# Designing a nanobody against an ArsR family regulator

The target is a bacterial transcriptional regulator of the ArsR family, or possibly one domain of it. The binding site lies mainly on helices, where acidic side chains sit beside a hydrophobic patch. All structures and effects on binding described here come from calculation, and none is an experimental measurement.

Target sequence: MSKEEKIMTLHPQGKAGVNILKRRYDFIKDFFLKIVQEHGTITFEKLGDMAVDQLTESFDGKVLWYIVTVKLDLEVRGIIERIPKTSPHQLRMKN

Starting nanobody sequence: EVQLLESGGGLVQPGGSLRLSCAASGRTFGVKAYAWFRQAPGKERELVSEIFSRGKLNYADSVKGRFTISRDNSKNTLYLQMNSLKPEDTAVYYCNAFRIGDDGFTDYWGQGTLVTVSS

Modelled complex:
Amino acid sequence: MSKEEKIMTLHPQGKAGVNILKRRYDFIKDFFLKIVQEHGTITFEKLGDMAVDQLTESFDGKVLWYIVTVKLDLEVRGIIERIPKTSPHQLRMKN
Amino acid sequence: EVQLLESGGGLVQPGGSLRLSCAASGRTFGVKAYAWFRQAPGKERELVSEIFSRGKLNYADSVKGRFTISRDNSKNTLYLQMNSLKPEDTAVYYCNAFRIGDDGFTDYWGQGTLVTVSS
Repeated sequence: MSKEEKIMTLHPQGKAGVNILKRRYDFIKDFFLKIVQEHGTITFEKLGDMAVDQLTESFDGKVLWYIVTVKLDLEVRGIIERIPKTSPHQLRMKN
Repeated sequence: EVQLLESGGGLVQPGGSLRLSCAASGRTFGVKAYAWFRQAPGKERELVSEIFSRGKLNYADSVKGRFTISRDNSKNTLYLQMNSLKPEDTAVYYCNAFRIGDDGFTDYWGQGTLVTVSS
């Protein structure tokens, strides 16, 4: 109840990340990567819409906040990447 | 920018009802979610309810069945209908708008409206 492991997320451009519960980070990361892998490429907007539709009733946090927070972390860690010069903003797994 | 202006707070007895309003103005296109938060004295600000741009709703467990969030798109106004109020609902209630960008997000906040539930 009182002690849960946390993770400090990464933020681009040298900005500070946030210290969040690791179980929430892992849940969102697993969803995020499943969707990116299934689609090959996907716009960030569509991924966010899918997260709202699928996670709002089951996730114990503000879904879109975590989606953005984890997306930035995964980009800095080199797990996913933006496809350059795309509009709308598109994502894929980084090889 | 987005400006948010709350109204409808006040003093009410336990079991009573209030309806909060939040008028949104400015660059509201692209807002992905509107929400109500509340902050009781000495406590952290907490999410009460959320309405997403595509219509899905979310409620904190403590208010489910008592509070209803809604939005009138023609008036660009967010509402919170609060029924069966309890002393534990006493707080400053804040309207929030959440916009997502490529490199993060932006939260917009109103100044808050006080709700006091007291016998």

Residues are numbered sequentially along each chain, without an antibody numbering scheme. The nanobody's binding loops are CDR1, CDR2 and CDR3. Each step alters the running best, initially the starting design, and is compared with it.

## Step 1: p.Phe98Leu

In the binder's CDR3, Phe98 rests against target Lys62, Leu64 and Trp65. What happens when p.Phe98Leu replaces its ring with a smaller hydrophobic group?

Prediction: The design ranks worse, and Phe98 stays. Leucine reaches the same residues, but binder Ile100 loses target Leu64, and binder Asp102 loses hydrogen bonds to target Lys71 and His89. Despite gains elsewhere, leucine probably supports the loop less well than a flat ring does.

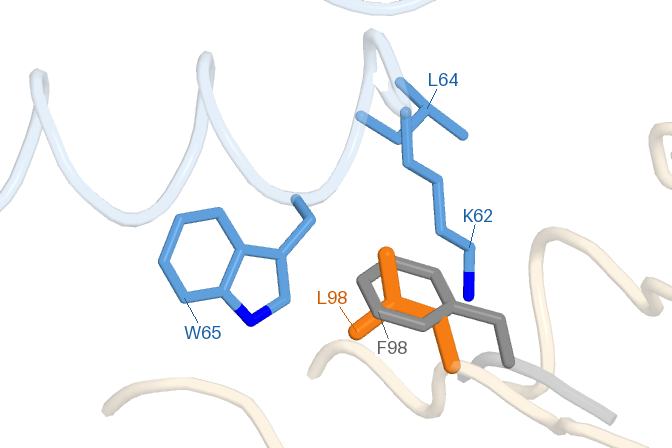
Close-up of p.Phe98Leu with target Lys62, Leu64 and Trp65, showing the old side chain in gray, the new one in orange and target residues in blue. In every panel, a dashed line is a polar contact in that particular model; the text goes by what most predictions agree on, which may be fewer bonds.

## Step 2: p.Leu57Ile

Binder Leu57, in CDR2, only grazes target Thr56. Does p.Leu57Ile, which moves the side chain's branch nearer the backbone, matter?

Prediction: The calculation disfavors it, so leucine remains. Ile57 has no lasting target contact, while binder Lys56 trades packing against target Asp53 for a hydrogen bond to its backbone. The effect may be indirect, through the shape of CDR2.

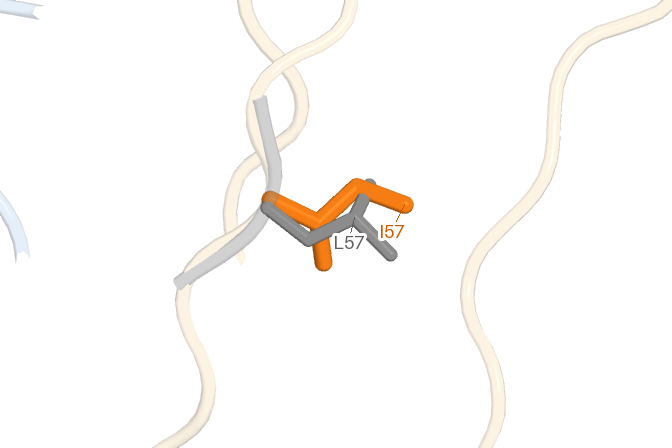
Close-up of p.Leu57Ile, with no target residue near enough to draw.

## Step 3: p.Arg54Asn and p.Asn58Tyr

In CDR2, binder Arg54 lies against target Asp49 and forms a salt bridge with Asp53, while binder Asn58 touches target Thr56. How do p.Arg54Asn and p.Asn58Tyr fare together?

Prediction: The pair is predicted to improve binding and enters the running best. Asn54 hydrogen-bonds to target Asp53, and Tyr58 sits against target Thr56. Binder Lys32 gains a salt bridge to target Asp49, and binder Leu47 meets target Lys62. The shorter asparagine may leave Asp49 free for Lys32, and tyrosine offers a broader surface, but neither change can be credited alone.

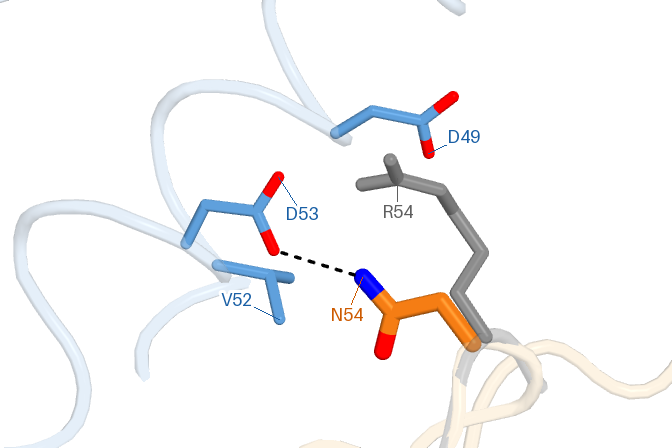
Close-up of p.Arg54Asn with target Asp49, Val52 and Asp53.

## Step 4: p.Leu57Lys

Binder Leu57 still makes only glancing contact with target Thr56. What does a positive charge, introduced by p.Leu57Lys, do here?

Prediction: The design ranks about the same, and Leu57 is kept. Lysine hardly reaches Thr56 either, and other contacts are unchanged, suggesting that this position need not be hydrophobic.

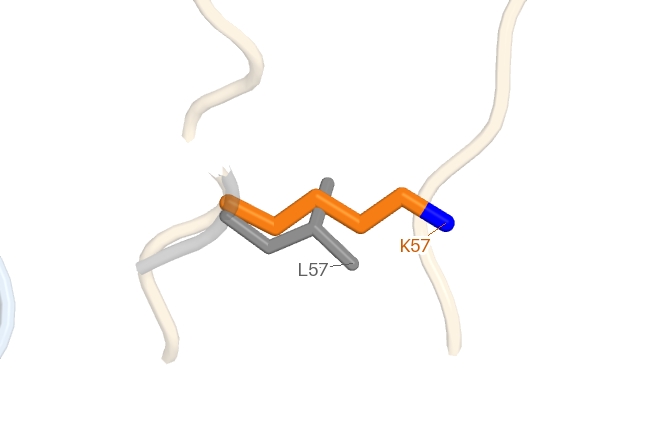
Close-up of p.Leu57Lys, which has no target residue within drawing range.

## Step 5: p.Tyr58Trp

Binder Tyr58 leans on target Thr56. How does the larger ring system of p.Tyr58Trp compare?

Prediction: Predicted binding is essentially unchanged, so tyrosine stays. Trp58 retains Thr56 and hydrogen-bonds to the backbone of target Phe59. However, binder Lys56 loses packing with target Glu57, and binder Phe98 with target Lys62. The gain and losses may cancel.

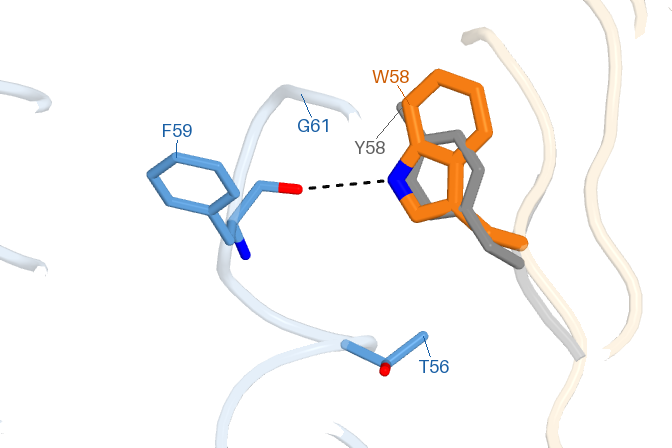
Close-up of p.Tyr58Trp with target Thr56, Phe59 and Gly61.

## Step 6: p.Leu57Gly

Binder Leu57 sits at the fringe of the interface, brushing target Thr56. What follows when p.Leu57Gly removes its side chain?

Prediction: The change is predicted to weaken binding and is dropped. Gly57 remains marginal to the interface. Although binder Asp102 gains a salt bridge to target Arg82, bridges from binder Lys32 to target Asp49 and binder Lys56 to target Glu57 disappear, as does binder Tyr58's packing with target Thr56. With leucine and lysine comparable, and isoleucine and glycine worse, backbone preference may matter more here than direct contact.

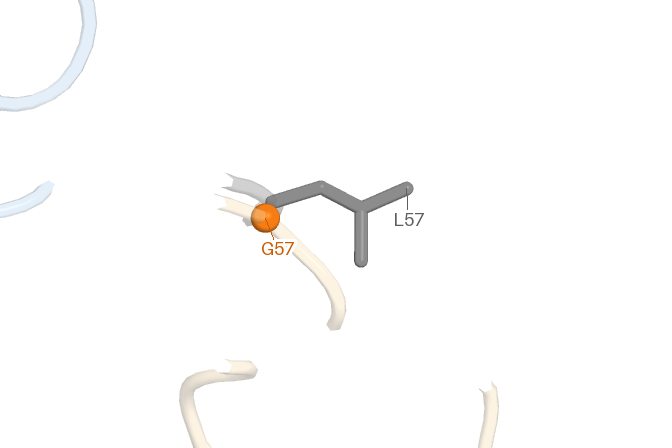
Close-up of p.Leu57Gly, with no target residue close enough to appear.

## Step 7: p.Lys56His

Binder Lys56, in CDR2, runs along target Val52, Thr56 and Glu57, forming a salt bridge with the last. What is the effect of p.Lys56His?

Prediction: The variant ranks worse, leaving Lys56 in place. Histidine touches target Val52, Asp53 and Thr56 but misses Glu57, and binder Lys32 loses its bridge to target Asp49. A shorter, mostly uncharged side chain probably suits this acidic stretch less well.

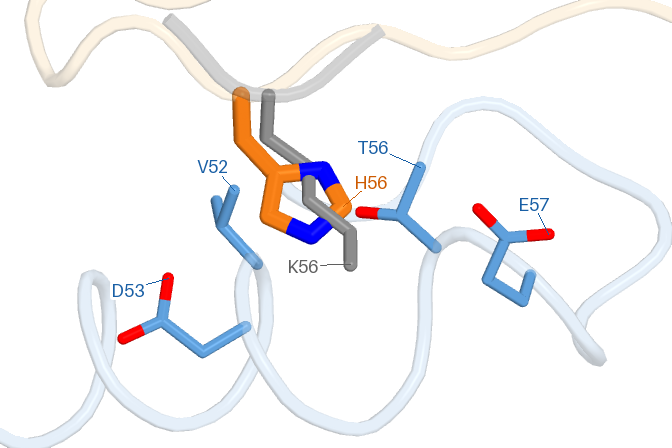
Close-up of p.Lys56His with target Val52, Asp53, Thr56 and Glu57.

## Step 8: p.Glu50Tyr

At the start of CDR2, binder Glu50 forms a salt bridge with target Lys62. How does an aromatic replacement, p.Glu50Tyr, perform?

Prediction: The calculation strongly disfavors it, and Glu50 remains. Tyr50 lies against Lys62 without pairing charges. Binder Phe98 loses that lysine, and binder Lys32 loses its bridge to target Asp49. The rigid ring may disturb neighboring packing, so the lost charge need not be the main cause.

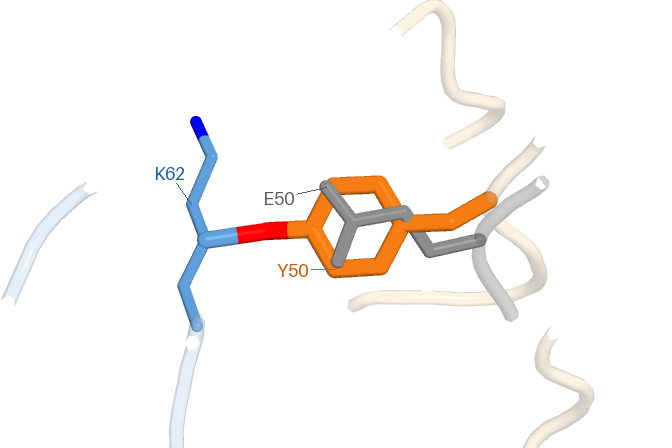
Close-up of p.Glu50Tyr with target Lys62.

## Step 9: p.Phe98Trp

Binder Phe98 nestles against target Lys62, Leu64 and Trp65. What comes of enlarging it with p.Phe98Trp?

Prediction: The design ranks far worse and is set aside. The model cannot place the binder reliably, so no new contacts can be described. Since leucine also ranks below phenylalanine, this spot may demand a particular size and shape.

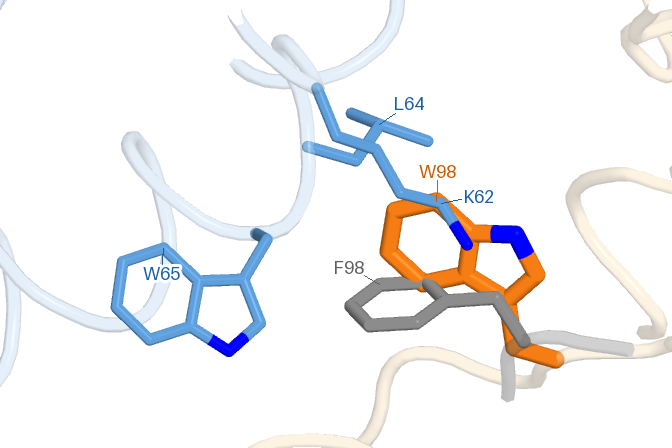
Close-up of p.Phe98Trp with target Lys62, Leu64 and Trp65.

## Step 10: p.Phe98Lys

The same binder ring covers target Lys62, Leu64 and Trp65. How does a flexible, charged chain, from p.Phe98Lys, compare?

Prediction: It is predicted to impair binding severely, and Phe98 is retained. No dependable arrangement of the complex emerges. Burying a positive charge on a hydrophobic patch, next to a target lysine, is plausibly costly.

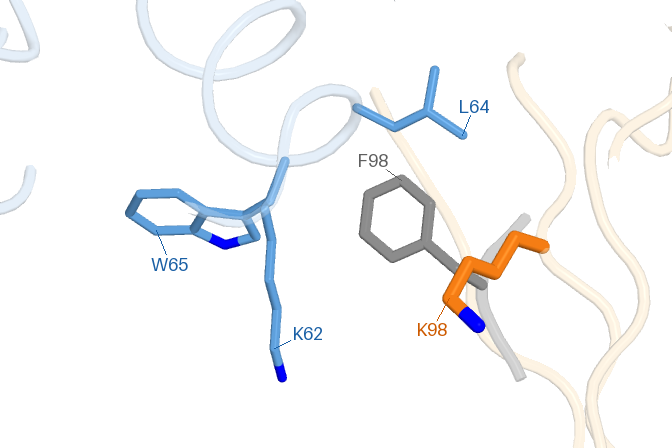
Close-up of p.Phe98Lys with target Lys62, Leu64 and Trp65.

## Step 11: p.Asn96Tyr and p.Phe105Leu

In CDR3, binder Asn96 skims target Lys62, and binder Phe105 rests on target Trp65 and Val68. What results from combining p.Asn96Tyr with p.Phe105Leu?

Prediction: The pair ranks far worse, and neither change is kept. The binder's placement becomes uncertain. Tyrosine might crowd the loop's base, or leucine might cover the hydrophobic patch poorly, but this step cannot separate the two.

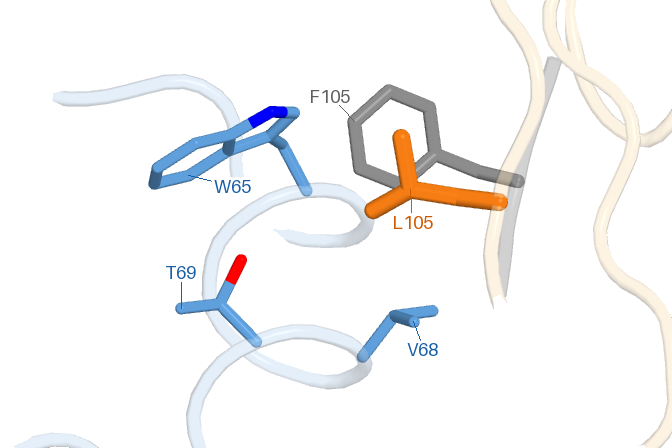
Close-up of p.Phe105Leu with target Trp65, Val68 and Thr69.

## Step 12: p.Gly104Ser

Binder Gly104, in CDR3, lightly touches target Val68 and Leu72. What does the small polar side chain of p.Gly104Ser do?

Prediction: The calculation disfavors serine, so glycine stays. Ser104 only brushes Val68. Binder Asp103 gains a salt bridge to target Lys71 but also approaches the like-charged Glu75, and binder Asp102 loses a backbone hydrogen bond with target Arg82. Glycine may allow a turn that serine distorts.

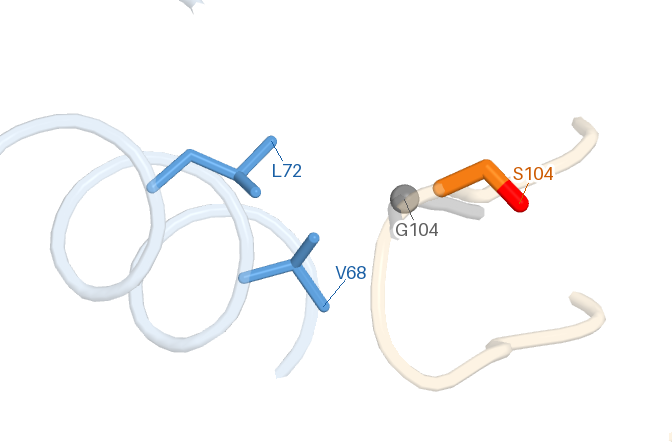
Close-up of p.Gly104Ser with target Val68 and Leu72.

## Step 13: p.Lys32Arg

In CDR1, binder Lys32 forms salt bridges with target Glu45 and Asp49. Does p.Lys32Arg, which keeps the charge, make a difference?

Prediction: It is predicted to strengthen binding and joins the running best. Arg32 keeps the Asp49 bridge, lies along Glu45 and hydrogen-bonds to its backbone. Arginine's broad, flat tip probably engages this helix more fully. Elsewhere, binder Asp102 pairs with target Arg82, and binder Asp107 replaces Glu50 as the salt-bridge partner of target Lys62.

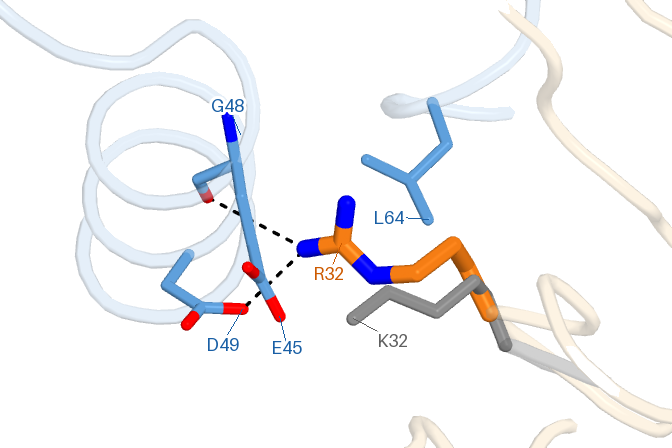
Close-up of p.Lys32Arg with target Glu45, Gly48, Asp49 and Leu64.

## Step 14: p.Ile100Ser

Binder Ile100, in CDR3, sits against target Leu64 and Val68. How does the smaller, polar residue from p.Ile100Ser fare?

Prediction: This design ranks worse, and Ile100 is preserved. Serine scarcely reaches Val68 and loses Leu64. Binder Phe98 picks up target Val68 and Lys62, but that apparently does not make up for the missing hydrophobic bulk.

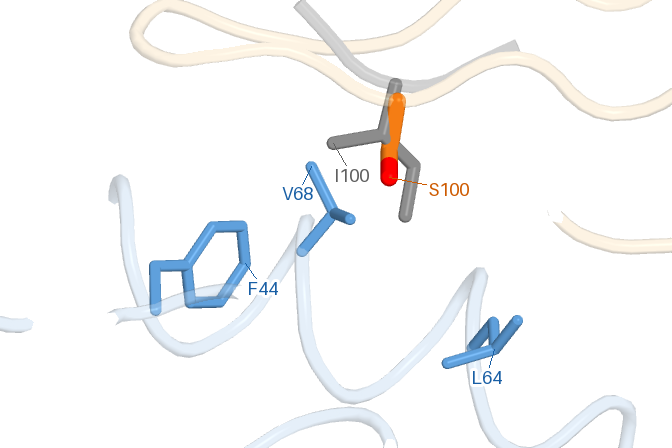
Close-up of p.Ile100Ser with target Phe44, Leu64 and Val68.

## Step 15: p.Arg32Trp and p.Leu57Ser

Binder Arg32 engages target Glu45 and Asp49, while binder Leu57 just grazes target Thr56. What happens with p.Arg32Trp and p.Leu57Ser together?

Prediction: The combination is strongly disfavored by the calculation and is discarded. The model finds no trustworthy binding position. Tryptophan cannot form the salt bridge to Asp49, and serine may unsettle CDR2, so either or both could be responsible.

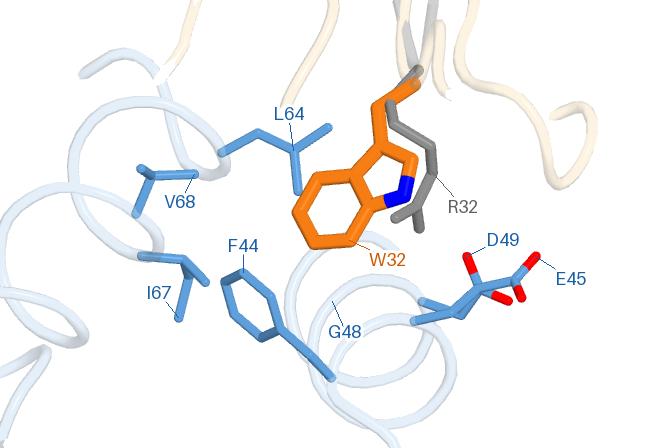
Close-up of p.Arg32Trp with nearby target residues including Phe44, Glu45, Asp49 and Leu64.

## Step 16: p.Glu50Arg

In the running best, binder Glu50 now has only faint contact with target Lys62. What does reversing its charge through p.Glu50Arg do?

Prediction: The design ranks better and becomes the running best. Arg50 hydrogen-bonds to the backbone of target Gly61. Binder Leu47 also meets Gly61, and binder Phe52 adds target Thr56 and Val63. Salt bridges from binder Lys56 to target Glu57 and binder Asp107 to target Lys62 are lost. Unlike tyrosine's rigid ring, a flexible arginine may reach the backbone while letting its neighbors settle closer.

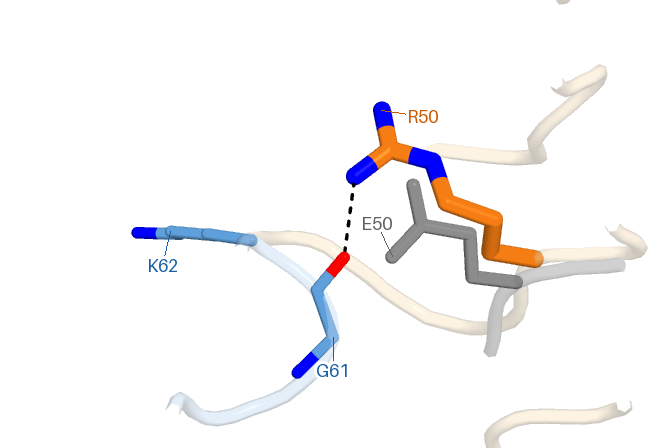
Close-up of p.Glu50Arg with target Gly61 and Lys62.

## The resulting design

The best design overall carries p.Lys32Arg, p.Glu50Arg, p.Arg54Asn and p.Asn58Tyr. It ranks far better than the starting nanobody, and its interface is predicted with confidence.

Final sequence: EVQLLESGGGLVQPGGSLRLSCAASGRTFGVRAYAWFRQAPGKERELVSRIFSNGKLYYADSVKGRFTISRDNSKNTLYLQMNSLKPEDTAVYYCNAFRIGDDGFTDYWGQGTLVTVSS

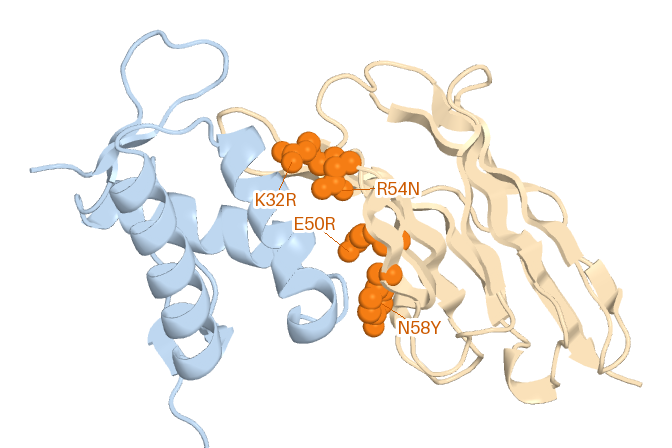
The whole final complex, with the target in pale blue, the binder in pale orange and side chains that differ from the start as orange spheres.

## What this target wants

The predictions favor hydrophobic cover over target Leu64, Trp65 and Val68, supplied by binder Phe98, Ile100 and Phe105. Phenylalanine is the preferred residue among those tried at 98, and isoleucine outranks serine at 100. Binder Phe52, never varied, extends this cover across target Val52, Thr56, Val63 and Leu64.

Along the acidic helix, the calculation favors binder Arg32 facing target Glu45 and Asp49, and lysine over histidine at binder position 56. Binder Asn54, hydrogen-bonded to target Asp53, is favored in combination with an aromatic residue at 58, where tyrosine and tryptophan perform alike. Binder Arg50 suits the backbone of target Gly61. Modelled salt bridges from binder Asp102 to target Arg82 and binder framework Lys64 to target Glu57 complete the rim.

The predictions argue against resizing or charging binder Phe98, placing tyrosine at 50, or replacing Gly104 with serine. They also disfavor isoleucine and glycine at binder position 57, showing that a residue can matter even when it hardly meets the target.